Researcher: A tryptophan in a loop, with charged residues nearby, marks this site on a MarR family transcriptional regulator from Gammaproteobacteria.

The target sequence is: MPIATKRIYQAVSKQDGTRILLDRIWPRGIKKADAQIDLWPKDLTPSTELRKWFHEDTERHWPEFQQRYRQELQQHLDVVEEIRQLAQKGPITLLTAAENEQHNHLQVFKQLLEHPGK

The starting minibinder, 72 residues long, is: VQHLPRRIAAALDTERKLNDAKPFNMLMVADSRSSGRQKRQARQRLVELARMEQVALAEEDNARAQLARALQ

Predicted complex (target, then binder):
Amino acid sequence: MPIATKRIYQAVSKQDGTRILLDRIWPRGIKKADAQIDLWPKDLTPSTELRKWFHEDTERHWPEFQQRYRQELQQHLDVVEEIRQLAQKGPITLLTAAENEQHNHLQVFKQLLEHPGK
Amino acid sequence: VQHLPRRIAAALDTERKLNDAKPFNMLMVADSRSSGRQKRQARQRLVELARMEQVALAEEDNARAQLARALQ
Repeated sequence: MPIATKRIYQAVSKQDGTRILLDRIWPRGIKKADAQIDLWPKDLTPSTELRKWFHEDTERHWPEFQQRYRQELQQHLDVVEEIRQLAQKGPITLLTAAENEQHNHLQVFKQLLEHPGK
Repeated sequence: VQHLPRRIAAALDTERKLNDAKPFNMLMVADSRSSGRQKRQARQRLVELARMEQVALAEEDNARAQLARALQ
């Protein structure tokens, strides 16, 4: 099944399946009851240090950010594998408040789910 | 005031443990090989985990609000 990524501010769809928030801080302007988040695994988000470094220059830091975030995820492969199994059973949607939809941590997480071992 | 950071850390730890318990039950519900009893049990567990998570989130929010007021 395809793994979707969305900004959390986009409308909830029943096609989203299991909705997984990958931001460490709850998004501003959204009530928890309205967001319909099924999983909020804060330990799978980029570390605060990595996130702050990335945002100093997102364009320049994007290639290295991908490597460093994948390395952080190595400490949580058991949970990552469980999420991969969920994606095999039905649709999942990864969510973030981040504005840049192309260069964000969801894309790295999605690649890890789709390409185990890479 | 000093106890508030410990309350925040405890709430965060509880949230982590509750979220770690969800995927197993979600998989049980989604697996076509699960019995009806297994799916019902997993769904009941997910409801309980969500309720406990709401309590832990409220405790975190409350402790953070109290800390913010104490630091004014």

Modeller: Every structure and binding effect here comes from computation rather than measurement.

Researcher: I need a binder at least as good as the start. Does E to P at position 53 clear that bar?

Modeller: No, it is predicted to fall far short. Binder E53, in helix 2, has no steady target contact, yet the variant has no reliable pose. Lost contacts don't explain that; proline may disrupt the helix.

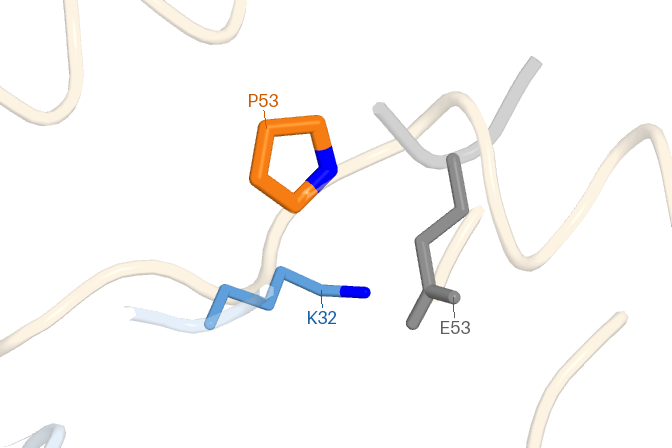
E to P at position 53, overlaid on the earlier pose, with the old side chain gray, the new one orange and target K32 blue. These views use one predicted model apiece and draw its polar contacts as dashes; the text counts only contacts that most of the models share.

Researcher: Would N to M at position 19 be worth keeping?

Modeller: No, predicted binding declines sharply. Binder N19, in helix 1, rests against target W40 and hydrogen-bonds to its backbone. Methionine lacks the amide for that bond, which may be why no convincing pose emerges.

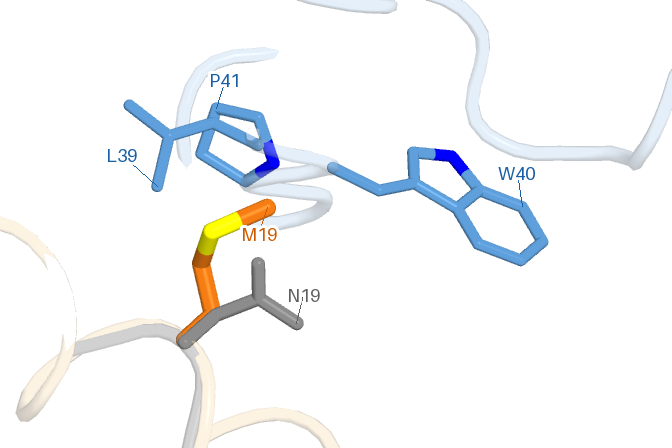
N to M at position 19, overlaid on the earlier pose, with target L39, W40 and P41.

Researcher: Will the target be bound less tightly after N to E at position 19 plus E to I at position 53?

Modeller: No, about as tightly in the model, but in a different pose. Binder E19 gives up target W40 and sits near the like charge of target D38, which binder I53 grazes. These contacts don't explain the tie, and the start remains the running best.

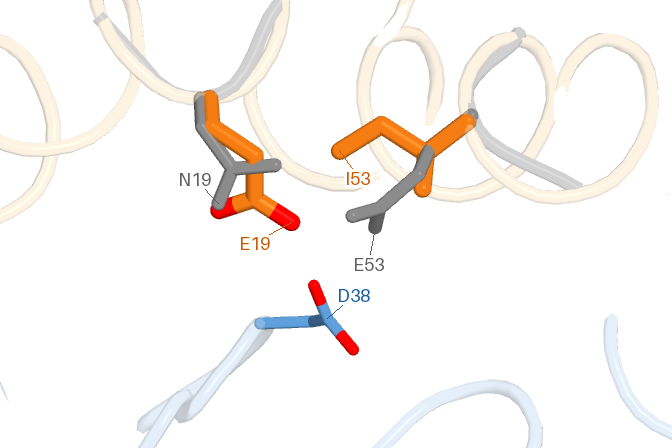
N to E at position 19 and E to I at position 53, with target D38 and the old binder overlaid on the new pose.

Researcher: Does N to V at position 19 at least match the running best?

Modeller: No, it is predicted to be far worse, with no dependable pose. Valine's side chain cannot hydrogen-bond to target W40, as the original pose seems to require, and its branching suits helices poorly.

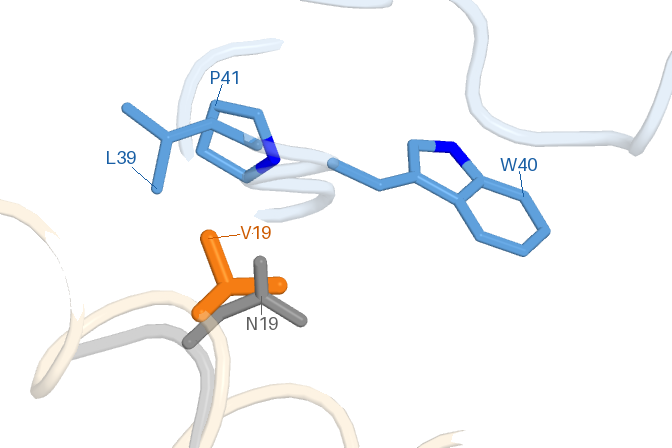
N to V at position 19, overlaid on the earlier pose, with target L39, W40 and P41.

Researcher: Is D to R at position 20 worth adopting?

Modeller: Yes, predicted binding improves. Binder D20, in helix 1, only brushes target V79. Arginine lies against V79 and forms salt bridges with target D78 and E82, so a long, positive side chain appears to suit this acidic patch. This variant becomes the running best, and R20 carries forward.

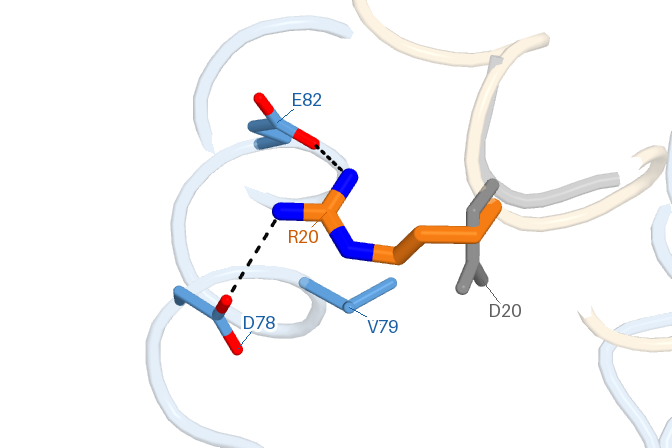
D to R at position 20, with target D78, V79 and E82.

Researcher: Does binding weaken with R to F at position 16 plus E to D at position 60?

Modeller: Yes, greatly, according to the prediction, and the pose is uncertain. Binder R16, in helix 1, has a salt bridge to target D43, and binder E60, in helix 2, has one to target K42. Phenylalanine removes a charge and aspartate shortens the reach, but this pair cannot separate their effects.

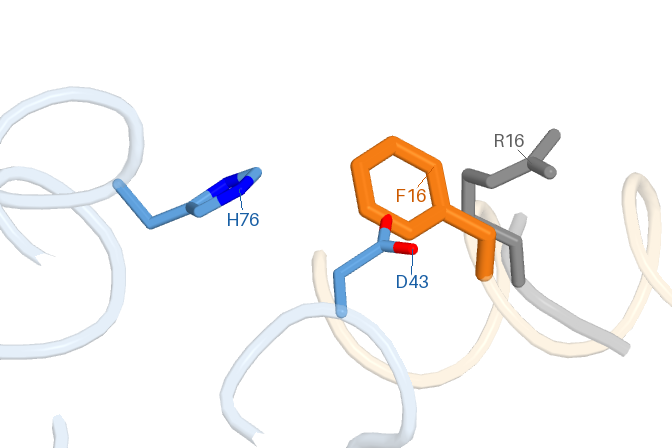
R to F at position 16, overlaid on the earlier pose, with target D43 and H76.

Researcher: Is E to Q at position 15 at least as good as the running best?

Modeller: No, its modelled binding is far poorer, without a trustworthy pose. Binder E15, in helix 1, also forms a salt bridge with target K42. Glutamine is similar in size but neutral, which suggests the charge matters.

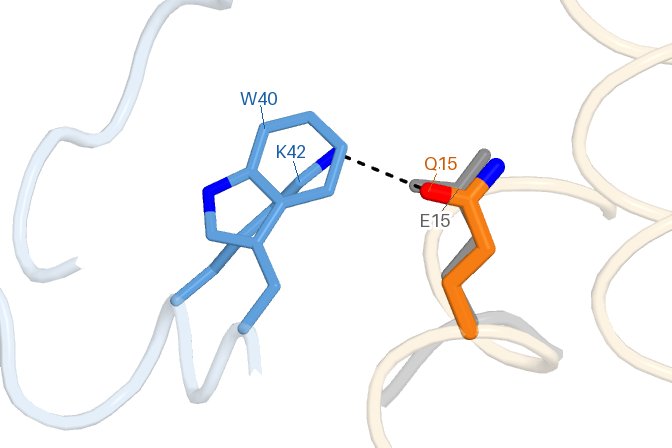
E to Q at position 15, with target W40 and K42.

Researcher: With binder R20 in place, would N to V at position 19 be worth keeping?

Modeller: No, expected binding again drops steeply, and no clear pose appears. The salt bridges from R20 apparently cannot make up for losing asparagine's bond to the backbone of target W40.

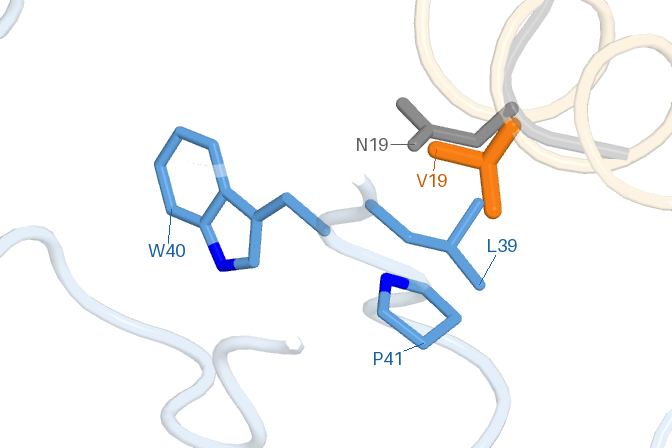
N to V at position 19, overlaid on the earlier pose, with target L39, W40 and P41.

Researcher: Is the target held less tightly after E to Q at position 15 plus A to R at position 65?

Modeller: Yes, far less tightly in the model, with no settled pose. Binder A65, in helix 2, makes no lasting target contact. Neutralizing E15, the partner of target K42, is already costly alone, and the added arginine doesn't rescue it.

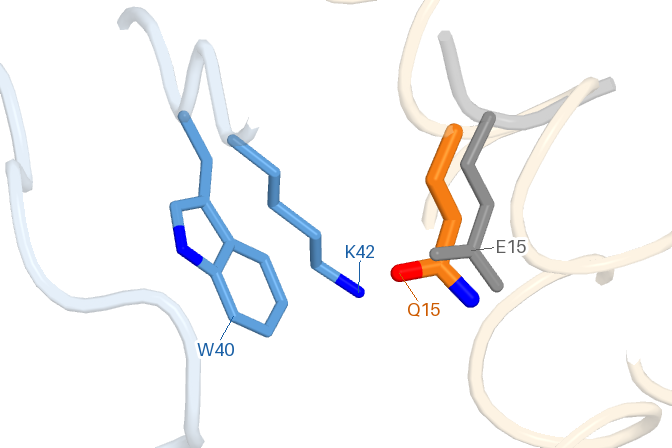
E to Q at position 15, overlaid on the earlier pose, with target W40 and K42.

Researcher: Does L to E at position 57 measure up to the running best?

Modeller: No, it is predicted to fall far below. Binder L57, in helix 2, nestles against target K32 and W40, whereas the variant cannot be placed reliably. Glutamate probably puts a charge where the tryptophan favors a nonpolar neighbor.

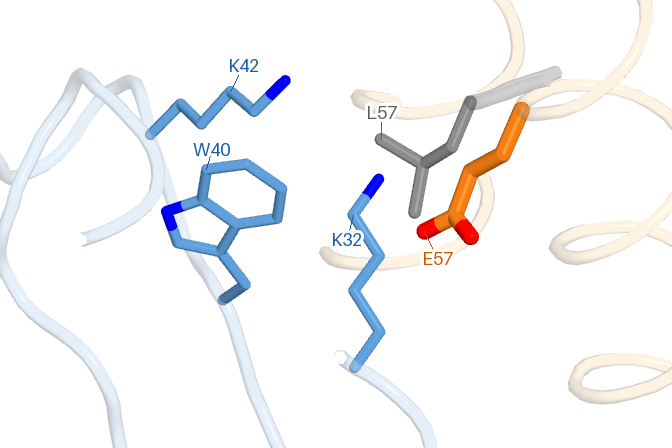
L to E at position 57, with target K32, W40 and K42.

Researcher: Would E to D at position 60 be worth adopting on its own?

Modeller: No, computed binding declines heavily, and the pose is in doubt. Aspartate keeps the charge but is one carbon shorter, so the salt bridge to target K42 may depend on reach.

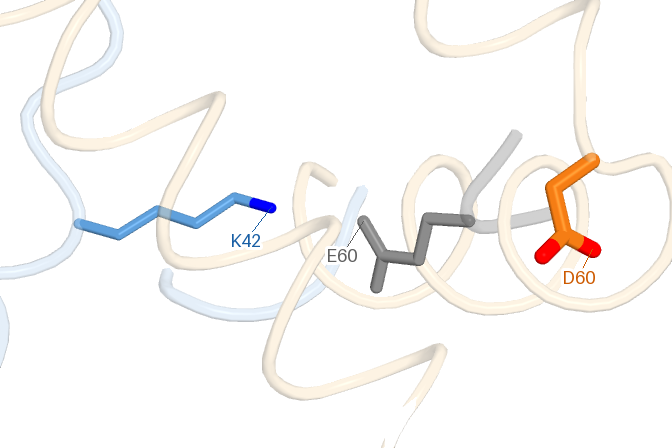
E to D at position 60, overlaid on the earlier pose, with target K42.

Researcher: Does E to Y at position 60 loosen binding?

Modeller: Yes, it is predicted to be much looser, with no credible pose. Tyrosine has length but no negative charge for target K42. Taken with aspartate, that suggests this position needs both.

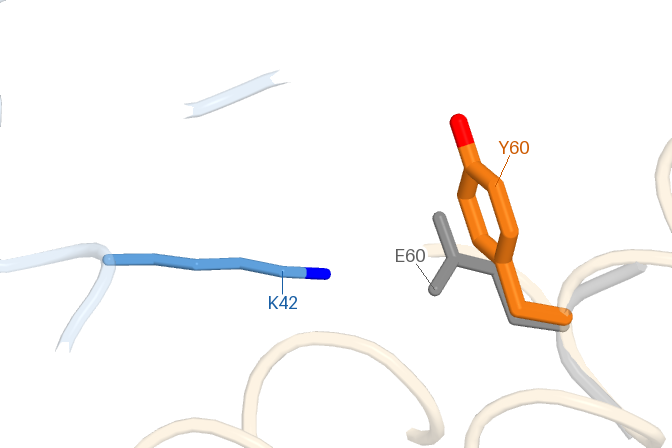
E to Y at position 60, overlaid on the earlier pose, with target K42.

Researcher: Does N to L at position 19 plus M to L at position 26 clear the bar?

Modeller: No, the prediction puts it far short, without a firm pose. Binder M26, in helix 1, lies against target D38, L39 and L86, and branched leucine may fit there differently. Losing the hydrogen bond from binder N19 could be enough, though, so the effect at position 26 is unknown.

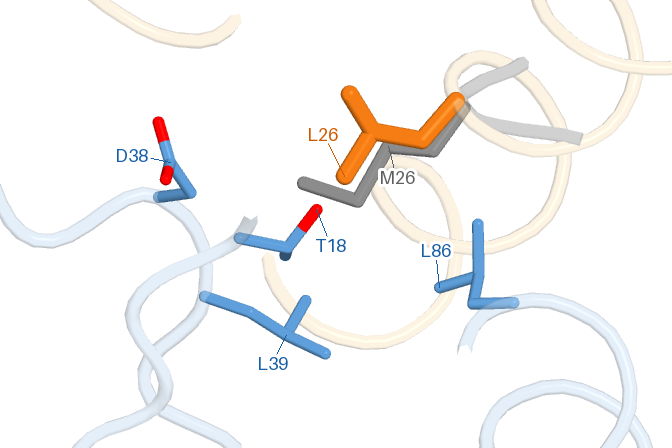
M to L at position 26, overlaid on the earlier pose, with target T18, D38, L39 and L86.

Researcher: Would R to N at position 20 plus K to N at position 22 be worth keeping?

Modeller: No, predicted binding falls sharply, and the placement is unreliable. Short, neutral asparagine cannot replace the salt bridges from binder R20 to target D78 and E82. It may also miss target L39, which binder K22 touches from helix 1. Neither edit is isolated here.

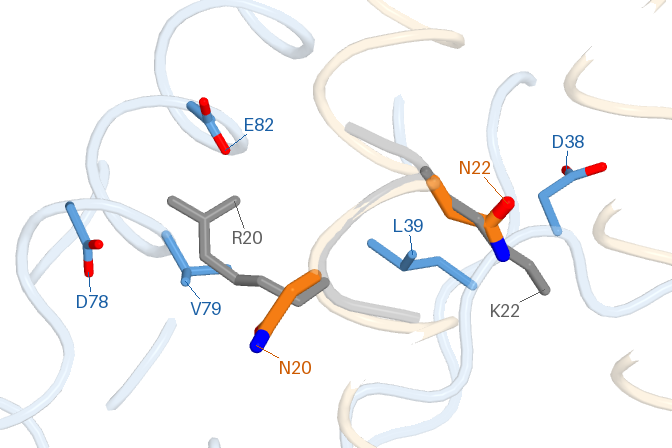
R to N at position 20 and K to N at position 22, overlaid on the earlier pose, with target D38, L39, D78, V79 and E82.

Researcher: Will binding be weaker after N to F at position 19 plus M to F at position 26?

Modeller: Yes, far weaker as modelled, with no convincing pose. Binder F19 cannot make the hydrogen bond to target W40, and binder F26 might crowd target L39 and L86. Either could contribute.

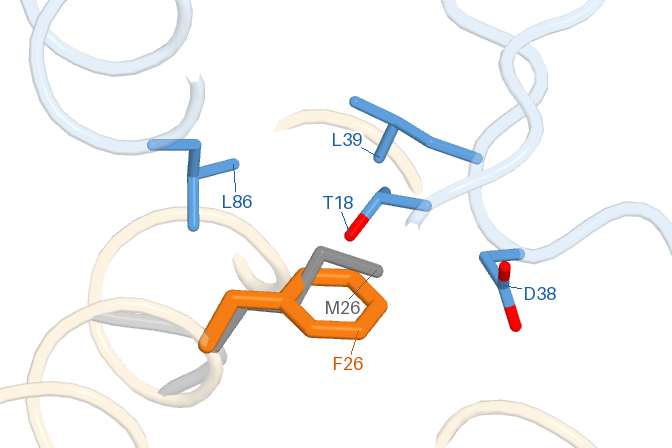
M to F at position 26, overlaid on the earlier pose, with target T18, D38, L39 and L86.

Researcher: Does P to R at position 5 plus P to I at position 23 at least match the running best?

Modeller: Yes, it is predicted to surpass it by far, and both edits are kept. Binder position 5 has no steady target contact before or after. Binder I23 retains proline's contacts with target L39 and E82 and adds L86. Binder R20 now also leans on target E82, and binder K22 hydrogen-bonds to the backbone of target D38. Meanwhile, packing is lost between binder N19 and target W40, and between binder L57 and target K32.

Isoleucine plausibly covers the nonpolar patch better, and removing prolines may steady helix 1, but neither edit can take the credit alone.

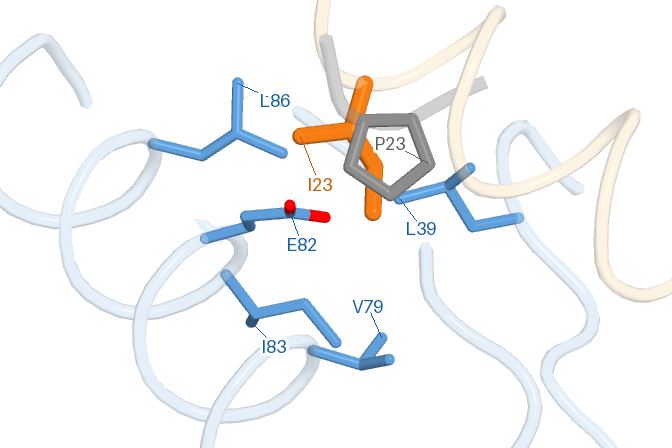
P to I at position 23, with target L39, V79, E82, I83 and L86.

Researcher: Which design is best overall?

Modeller: The one carrying R5, R20 and I23. Its interface is modelled with confidence, and it is predicted to bind far better than the start.

Its sequence is: VQHLRRRIAAALDTERKLNRAKIFNMLMVADSRSSGRQKRQARQRLVELARMEQVALAEEDNARAQLARALQ

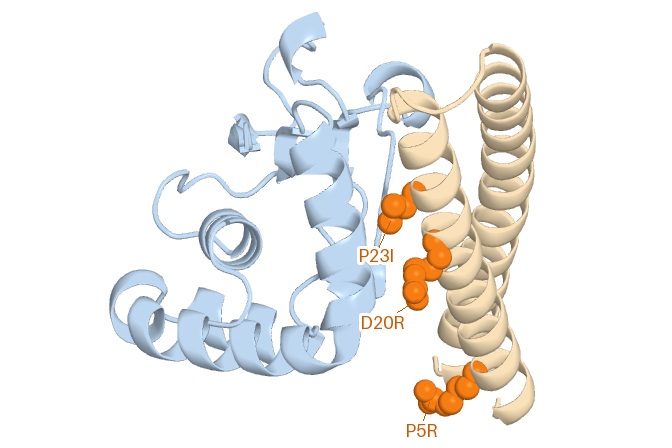
The whole final complex, with the target pale blue, the binder pale orange and side chains that differ from the start as orange spheres.

Researcher: What does this target want from a binder?

Modeller: The predictions favor asparagine at binder position 19 for the backbone of target W40, and leucine at 57 against that tryptophan. They favor nonpolar side chains at binder positions 23, 26 and 27, over the patch around target L39 and L86. Complementary charges surround these contacts: glutamates at binder positions 15 and 60 for target K42, arginine at 16 for target D43, and arginine at 20 for target D78 and E82.

They argue against proline within the helices, nonpolar replacements at 19, an acid at 57, neutralizing either glutamate facing target K42, or shortening the one at 60.